# Mutating a nanobody against an SprT-like protein

The target, an SprT-like domain-containing protein from Verrucomicrobiota: MRSQRTEASIQSMLECVFNKLKDWSVIWGYTLLPRTLNIEFIPAEDPDLGKCHFASNTVFLNASLLQSGKESLLLETLCHEAAHWMAFRRHGLGIESHGPEWEAYMRKAGFEPRAHYHDQ

The starting nanobody: QVQLQESGGGLVQPGGSLRLSCIASGRTSSIFDIGWFRQVPGKERTFVSGIFWRNGVTYYVNSVKGRFTISRDRAKNTVYLQMNSLKPEDTAVYYCAALSRVTLRYYWGQGTQVTVSS

Predicted structure:
Amino acid sequence: MRSQRTEASIQSMLECVFNKLKDWSVIWGYTLLPRTLNIEFIPAEDPDLGKCHFASNTVFLNASLLQSGKESLLLETLCHEAAHWMAFRRHGLGIESHGPEWEAYMRKAGFEPRAHYHDQ
Amino acid sequence: QVQLQESGGGLVQPGGSLRLSCIASGRTSSIFDIGWFRQVPGKERTFVSGIFWRNGVTYYVNSVKGRFTISRDRAKNTVYLQMNSLKPEDTAVYYCAALSRVTLRYYWGQGTQVTVSS
């Protein structure tokens, strides 16, 4: 017998983005994170899944991630970019972008650090 | 905080078109996105299309891509859903909803019926 999974709605995915920022703000020790870090979505046709723009306090996420079945990739991409923002905020722009500082934020949030691709 | 009012529903034949409108009022500066959802009686509400308020980026469920177009008029605080090539399976109550980035809550309209029938 084949069970049918209940997939998260798009409403639920967007709510989860903001809820995760709140959760990570506690884990990363910066409770102002949800108020400080802007989240914007970029067109699905953009080749990047995510970007961190530190000067504007903005993480960009690809709108293609707003699909049924992409929930984990959305949150991993968000974490990847938010971890960049945290690492740069705490340690300065001169650190290695995928260095030990970024890796520590990723691991605290429960993600294995995968440097390539999500970083552009 | 945010109030939404839908209009534009009705009865059309298969292959026809309708344009839905959603007017936002209240704390509209807090809107992150506005989307359209639809519900058939006895089933859960499902996503159709959305538009991010700040930059105008749009997104769609696959079953409506190429047939439905979401757009906005920021001066009027209005979002539109142009529905073309309508099929009987598009029959539903259509709701617009806004996510507030301040309250982190969805605010819903009362719905407008779309019926596609021969």

The site spans a target helix bearing Ile10, Gln11, Leu14, Glu15 and Phe18, a strand from Ile39 to Ile42, and loop residues Pro43 and Leu66. It is largely hydrophobic, with negative charges at Glu15 and Glu40.

Every structure and outcome here comes from computation, not measurement. Residues are numbered sequentially along each chain, without an antibody scheme. Each trial is compared with the working design, the best so far.

## 1. What does D33L do in CDR1?

D33L is predicted to be helpful and enters the working design. The binder's Asp33 only grazes target Leu14, and leucine just brushes Ile10 and Leu14. Removing a charge beside hydrophobic residues may help, but the pose also shifts and some CDR3 contacts lapse, so the cause is uncertain.

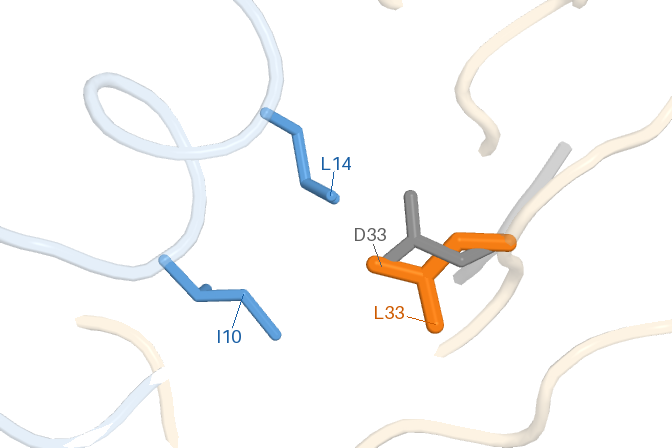
D33L, with the old side chain gray, the new one orange, and target Ile10 and Leu14 blue. Each close-up shows one of several predicted models, with close polar atoms joined by dashes; some don't hold up in repeat predictions, and the text doesn't count them.

## 2. How does Y106F fare in CDR3?

Y106F is predicted to be harmless, but is not kept. Either ring rests against target Gln11, suggesting that the tyrosine hydroxyl adds little.

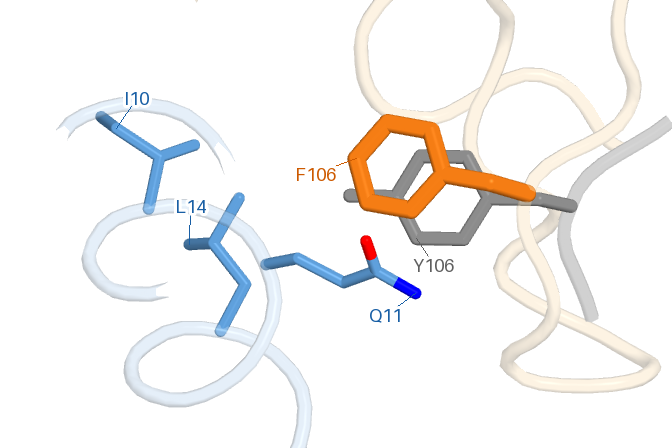
Y106F beside target Ile10, Gln11 and Leu14.

## 3. What about Y106N?

Y106N ranks lower and is dropped. Asparagine still meets target Gln11, but a small polar amide probably covers the helix less well than a ring.

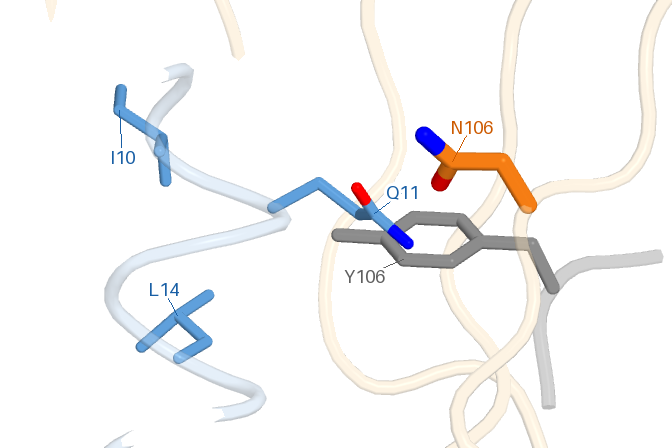
Y106N with target Ile10, Gln11 and Leu14.

## 4. What happens when L104H joins Y106F?

The predicted effect of L104H with Y106F is positive, and both are carried forward. The binder's His104 lies against target Phe18, as leucine did, while Phe106 reaches Glu15 as well as Gln11. Binder Leu99 and Trp108 regain contact with target Phe18 and Gln11, respectively. Since Y106F alone is neutral, the gain seems to need His104, by itself or in combination.

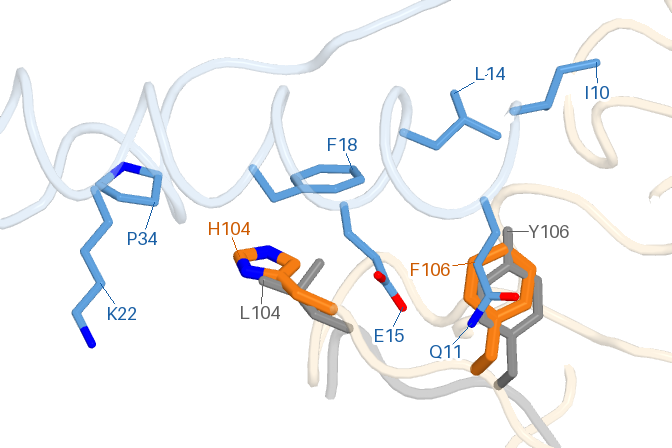
L104H and Y106F among target residues including Gln11, Glu15 and Phe18.

## 5. How does CDR1 respond to F32I?

F32I is predicted to be very harmful and is discarded. The binder's Phe32 bridges target Phe18 on the helix and Ile39 and Phe41 on the strand. Isoleucine keeps only Phe18, apparently lacking the reach to span both. A new hydrogen bond from binder Arg101 to target Asn38 does not compensate.

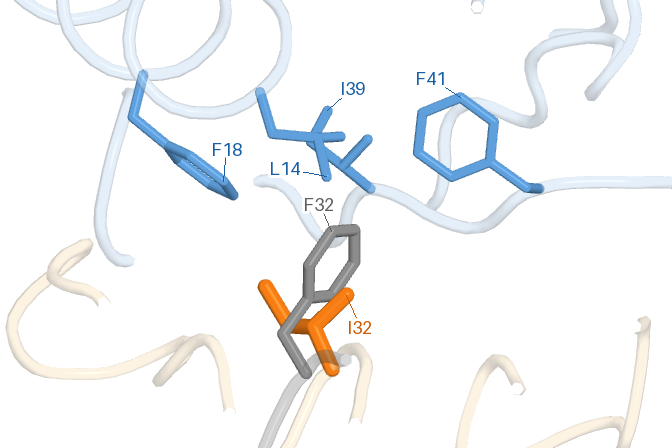
F32I with target Leu14, Phe18, Ile39 and Phe41.

## 6. What follows from Y59D in CDR2?

Y59D ranks far lower, so tyrosine stays. The binder's Tyr59 nestles against target Ile10, Ala63 and Leu66 and hydrogen-bonds to the Gln67 backbone. Aspartate instead forms a salt bridge with target Arg5 in a shifted pose. That charge pair seems a poor exchange for a ring covering hydrophobic surface.

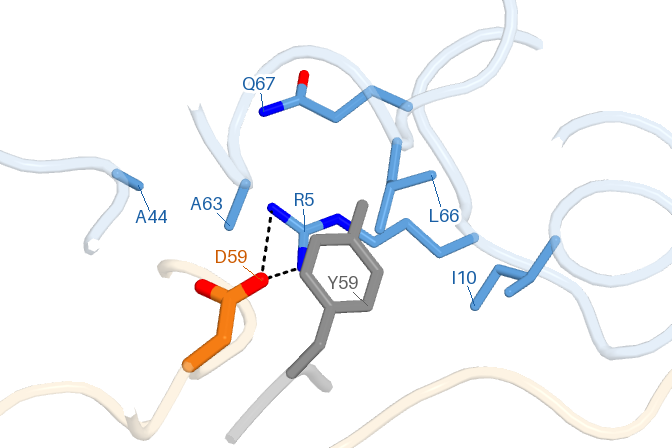
Y59D near target Arg5, Ile10, Ala63, Leu66 and Gln67.

## 7. What do L99Y and F106M do together?

L99Y with F106M ranks about level, and neither is adopted. At binder position 99, tyrosine adds target Glu15 to leucine's contacts with Leu14 and Phe18. At 106, methionine keeps Gln11 but gives up Glu15. The pose shifts, and gains and losses may cancel.

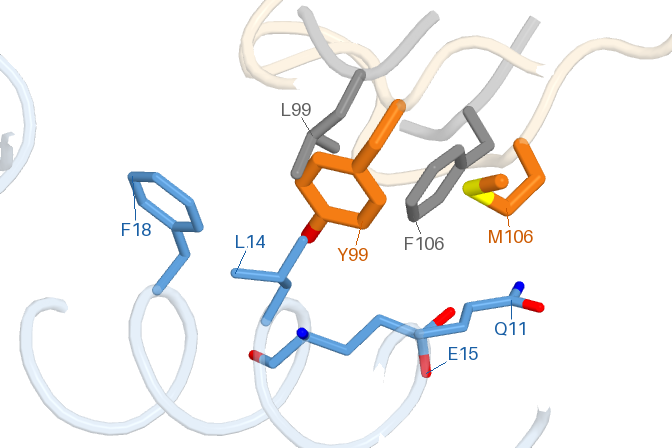
L99Y and F106M beside target Gln11, Leu14, Glu15 and Phe18.

## 8. How does F32L fare alongside F106H?

The predicted effect of F32L with F106H is strongly negative, and both are dropped. The binder's Leu32 holds target Phe18 but loses Ile39 and Phe41. His106 finds no stable partner, where phenylalanine met target Gln11 and Glu15. The lost strand contacts echo F32I, though either mutation could contribute.

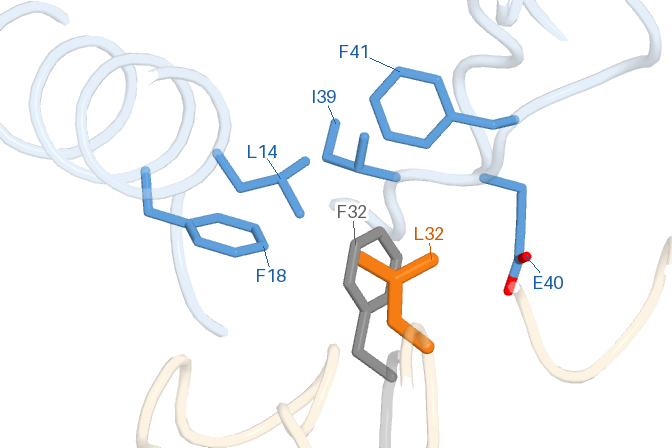
F32L with target Leu14, Phe18, Ile39, Glu40 and Phe41.

## 9. What is the effect of F52L in CDR2?

F52L ranks far lower and is set aside. The binder's Phe52 sits against target Phe41 and Leu66, whereas the leucine variant cannot be placed reliably on the target. Hydrophobicity alone seems insufficient here, though there are no dependable new contacts to inspect.

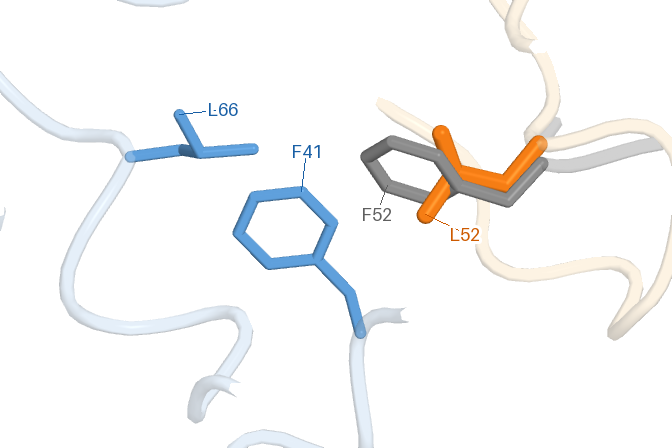
F52L beside target Phe41 and Leu66.

## 10. What does L99I change in CDR3?

L99I is predicted to be harmless, and the working design stays as it is. Isoleucine preserves leucine's contacts with target Leu14 and Phe18 and adds Glu15. This part of the helix appears to accept either branched shape.

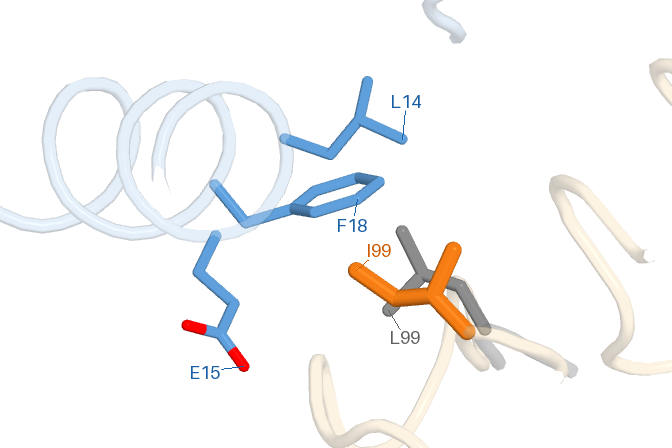
L99I with target Leu14, Glu15 and Phe18.

## 11. How does L33T compare?

L33T ranks higher and joins the working design. Leucine and threonine both only skim target Leu14, so direct contacts do not explain the gain. A smaller residue may let its neighbors settle: binder Phe52 and Tyr59 now reach target Leu14, and Arg101 reaches Phe18, although Tyr59 leaves Ala63.

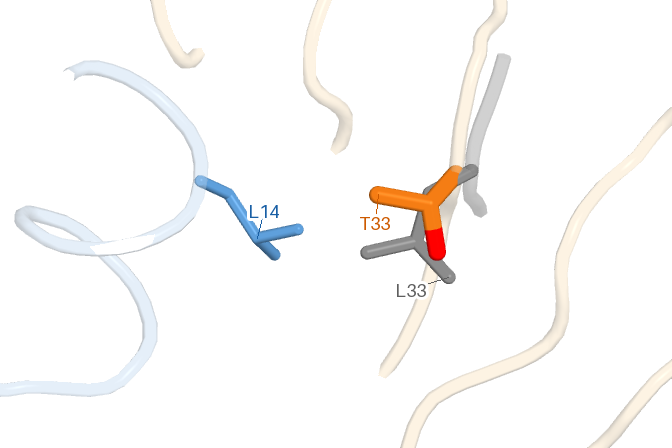
L33T beside target Leu14.

## 12. What comes of N55I in CDR2?

The predicted effect of N55I is neutral, and it is not kept. The binder's Asn55 hydrogen-bonds to the backbone of target Phe41, while isoleucine makes only glancing contact with Glu40, Phe41 and Ile42. The bond may be dispensable, or offset by a new salt bridge from binder Arg101 to target Glu40.

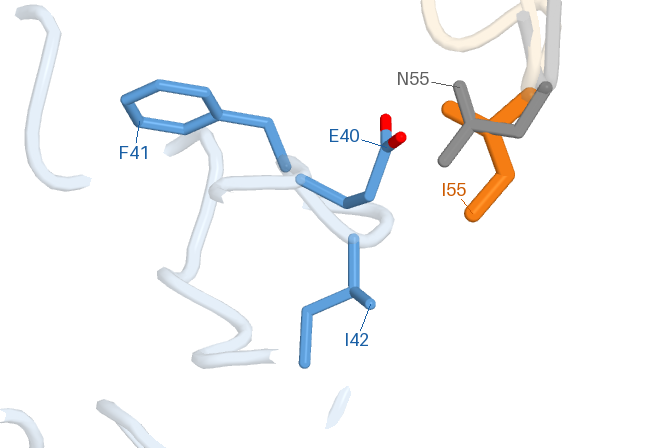
N55I with target Glu40, Phe41 and Ile42.

## 13. What happens with F52E?

F52E is predicted to be very harmful and is rejected. The binder's Phe52 contacts target Leu14, Phe41 and Leu66, but with glutamate no trustworthy arrangement emerges. Burying a carboxylate in this oily patch would probably be costly, on top of losing the ring.

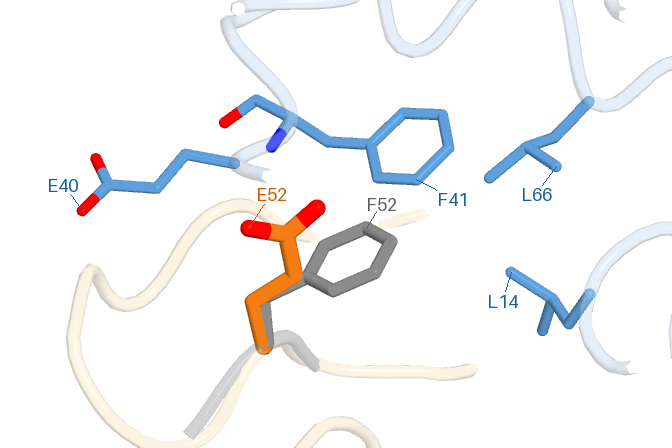
F52E laid onto the working design's pose, with target Leu14, Glu40, Phe41 and Leu66.

## 14. What about F52L paired with F106H?

F52L with F106H ranks far lower, and neither is retained. The binder's Phe52 covers target Leu14, Phe41 and Leu66, and Phe106 covers Gln11, Leu14 and Glu15. The variant's placement is too uncertain to compare contacts. F52L alone has that effect in trial 9, so the histidine's share is unknown.

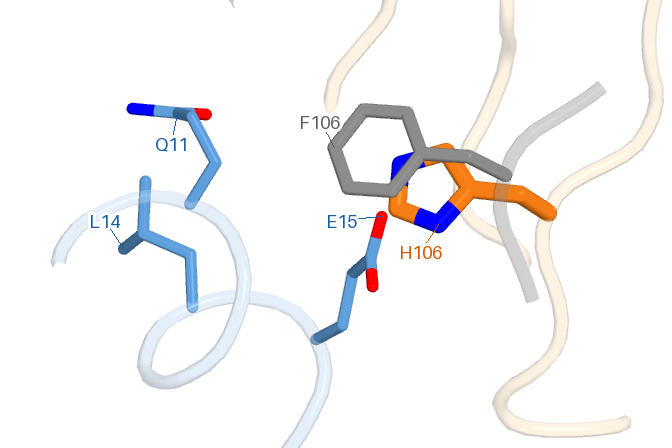
F106H beside target Gln11, Leu14 and Glu15.

## 15. How does N55D fare?

The predicted effect of N55D is strongly negative, so asparagine stays. The hydrogen bond to target Phe41 disappears, and aspartate puts a negative charge near target Glu40. Because isoleucine loses the same bond without penalty, repulsion is the likelier cause.

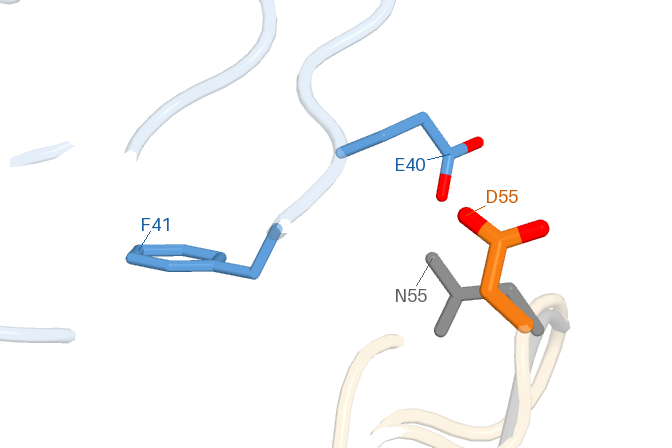
N55D with target Glu40 and Phe41.

## 16. What does F106L do?

F106L is predicted to be very harmful and is dropped. The binder's Phe106 lies across target Gln11, Leu14 and Glu15, but leucine reaches only Gln11, and binder Trp108 loses its contact there. A broad ring seems to suit this helix face better.

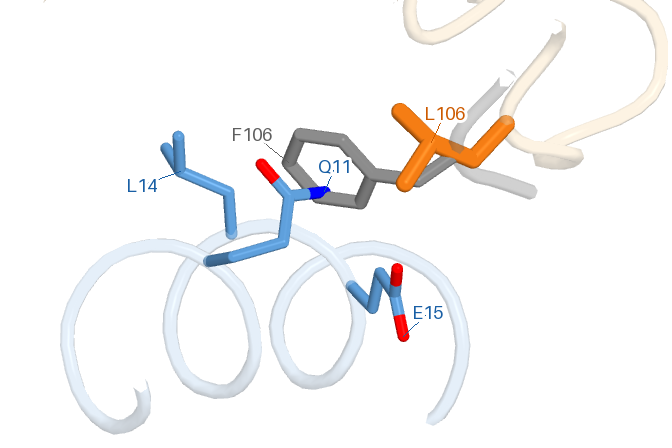
F106L beside target Gln11, Leu14 and Glu15.

## 17. How does CDR2 respond to R54Y?

R54Y ranks about the same and is not adopted. The binder's Arg54 forms a salt bridge with target Glu40, and tyrosine leans on that residue instead. A positive charge here appears optional.

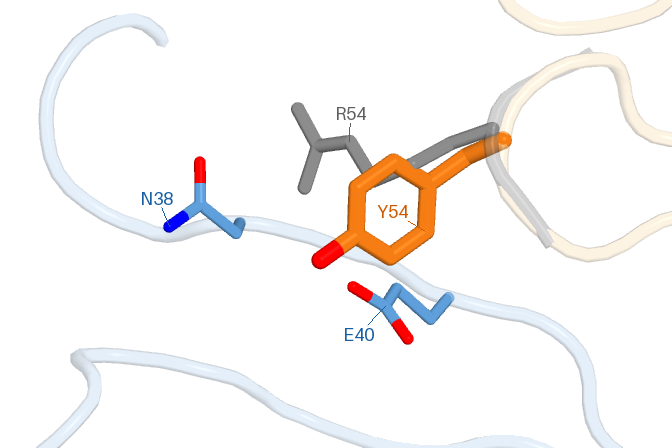
R54Y with target Asn38 and Glu40.

## Which design comes out on top?

The best design carries D33T (by way of leucine), L104H and Y106F, and ranks far higher than the start, with a confidently predicted interface.

Its sequence: QVQLQESGGGLVQPGGSLRLSCIASGRTSSIFTIGWFRQVPGKERTFVSGIFWRNGVTYYVNSVKGRFTISRDRAKNTVYLQMNSLKPEDTAVYYCAALSRVTHRFYWGQGTQVTVSS

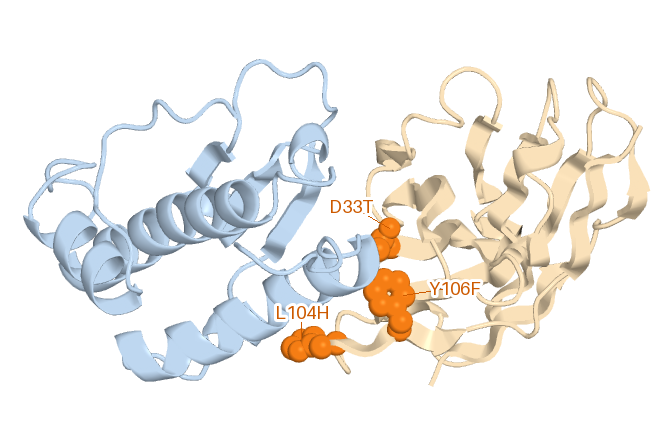
The final complex, with the target pale blue, the binder pale orange, and side chains that differ from the start as orange spheres.

## What does this target want from a binder?

The predictions favor aromatic rings over the target's hydrophobic face. Binder Phe32 links helix and strand, while Phe52 and Tyr59 cover the patch around target Leu14 and Leu66. At binder position 106, phenylalanine or tyrosine suits the helix, and methionine is tolerated in its one pairing with L99Y.

Elsewhere on the binder, they favor small, uncharged threonine at 33 and histidine at 104 alongside Phe106. There is latitude for tyrosine at 54 and isoleucine at 55 or 99.

They argue against trading the rings at 32, 52 or 106 for branched aliphatic side chains, and against asparagine at 106. Acidic residues are disfavored at 52 and 59, which face hydrophobic surface, and at 55, next to target Glu40.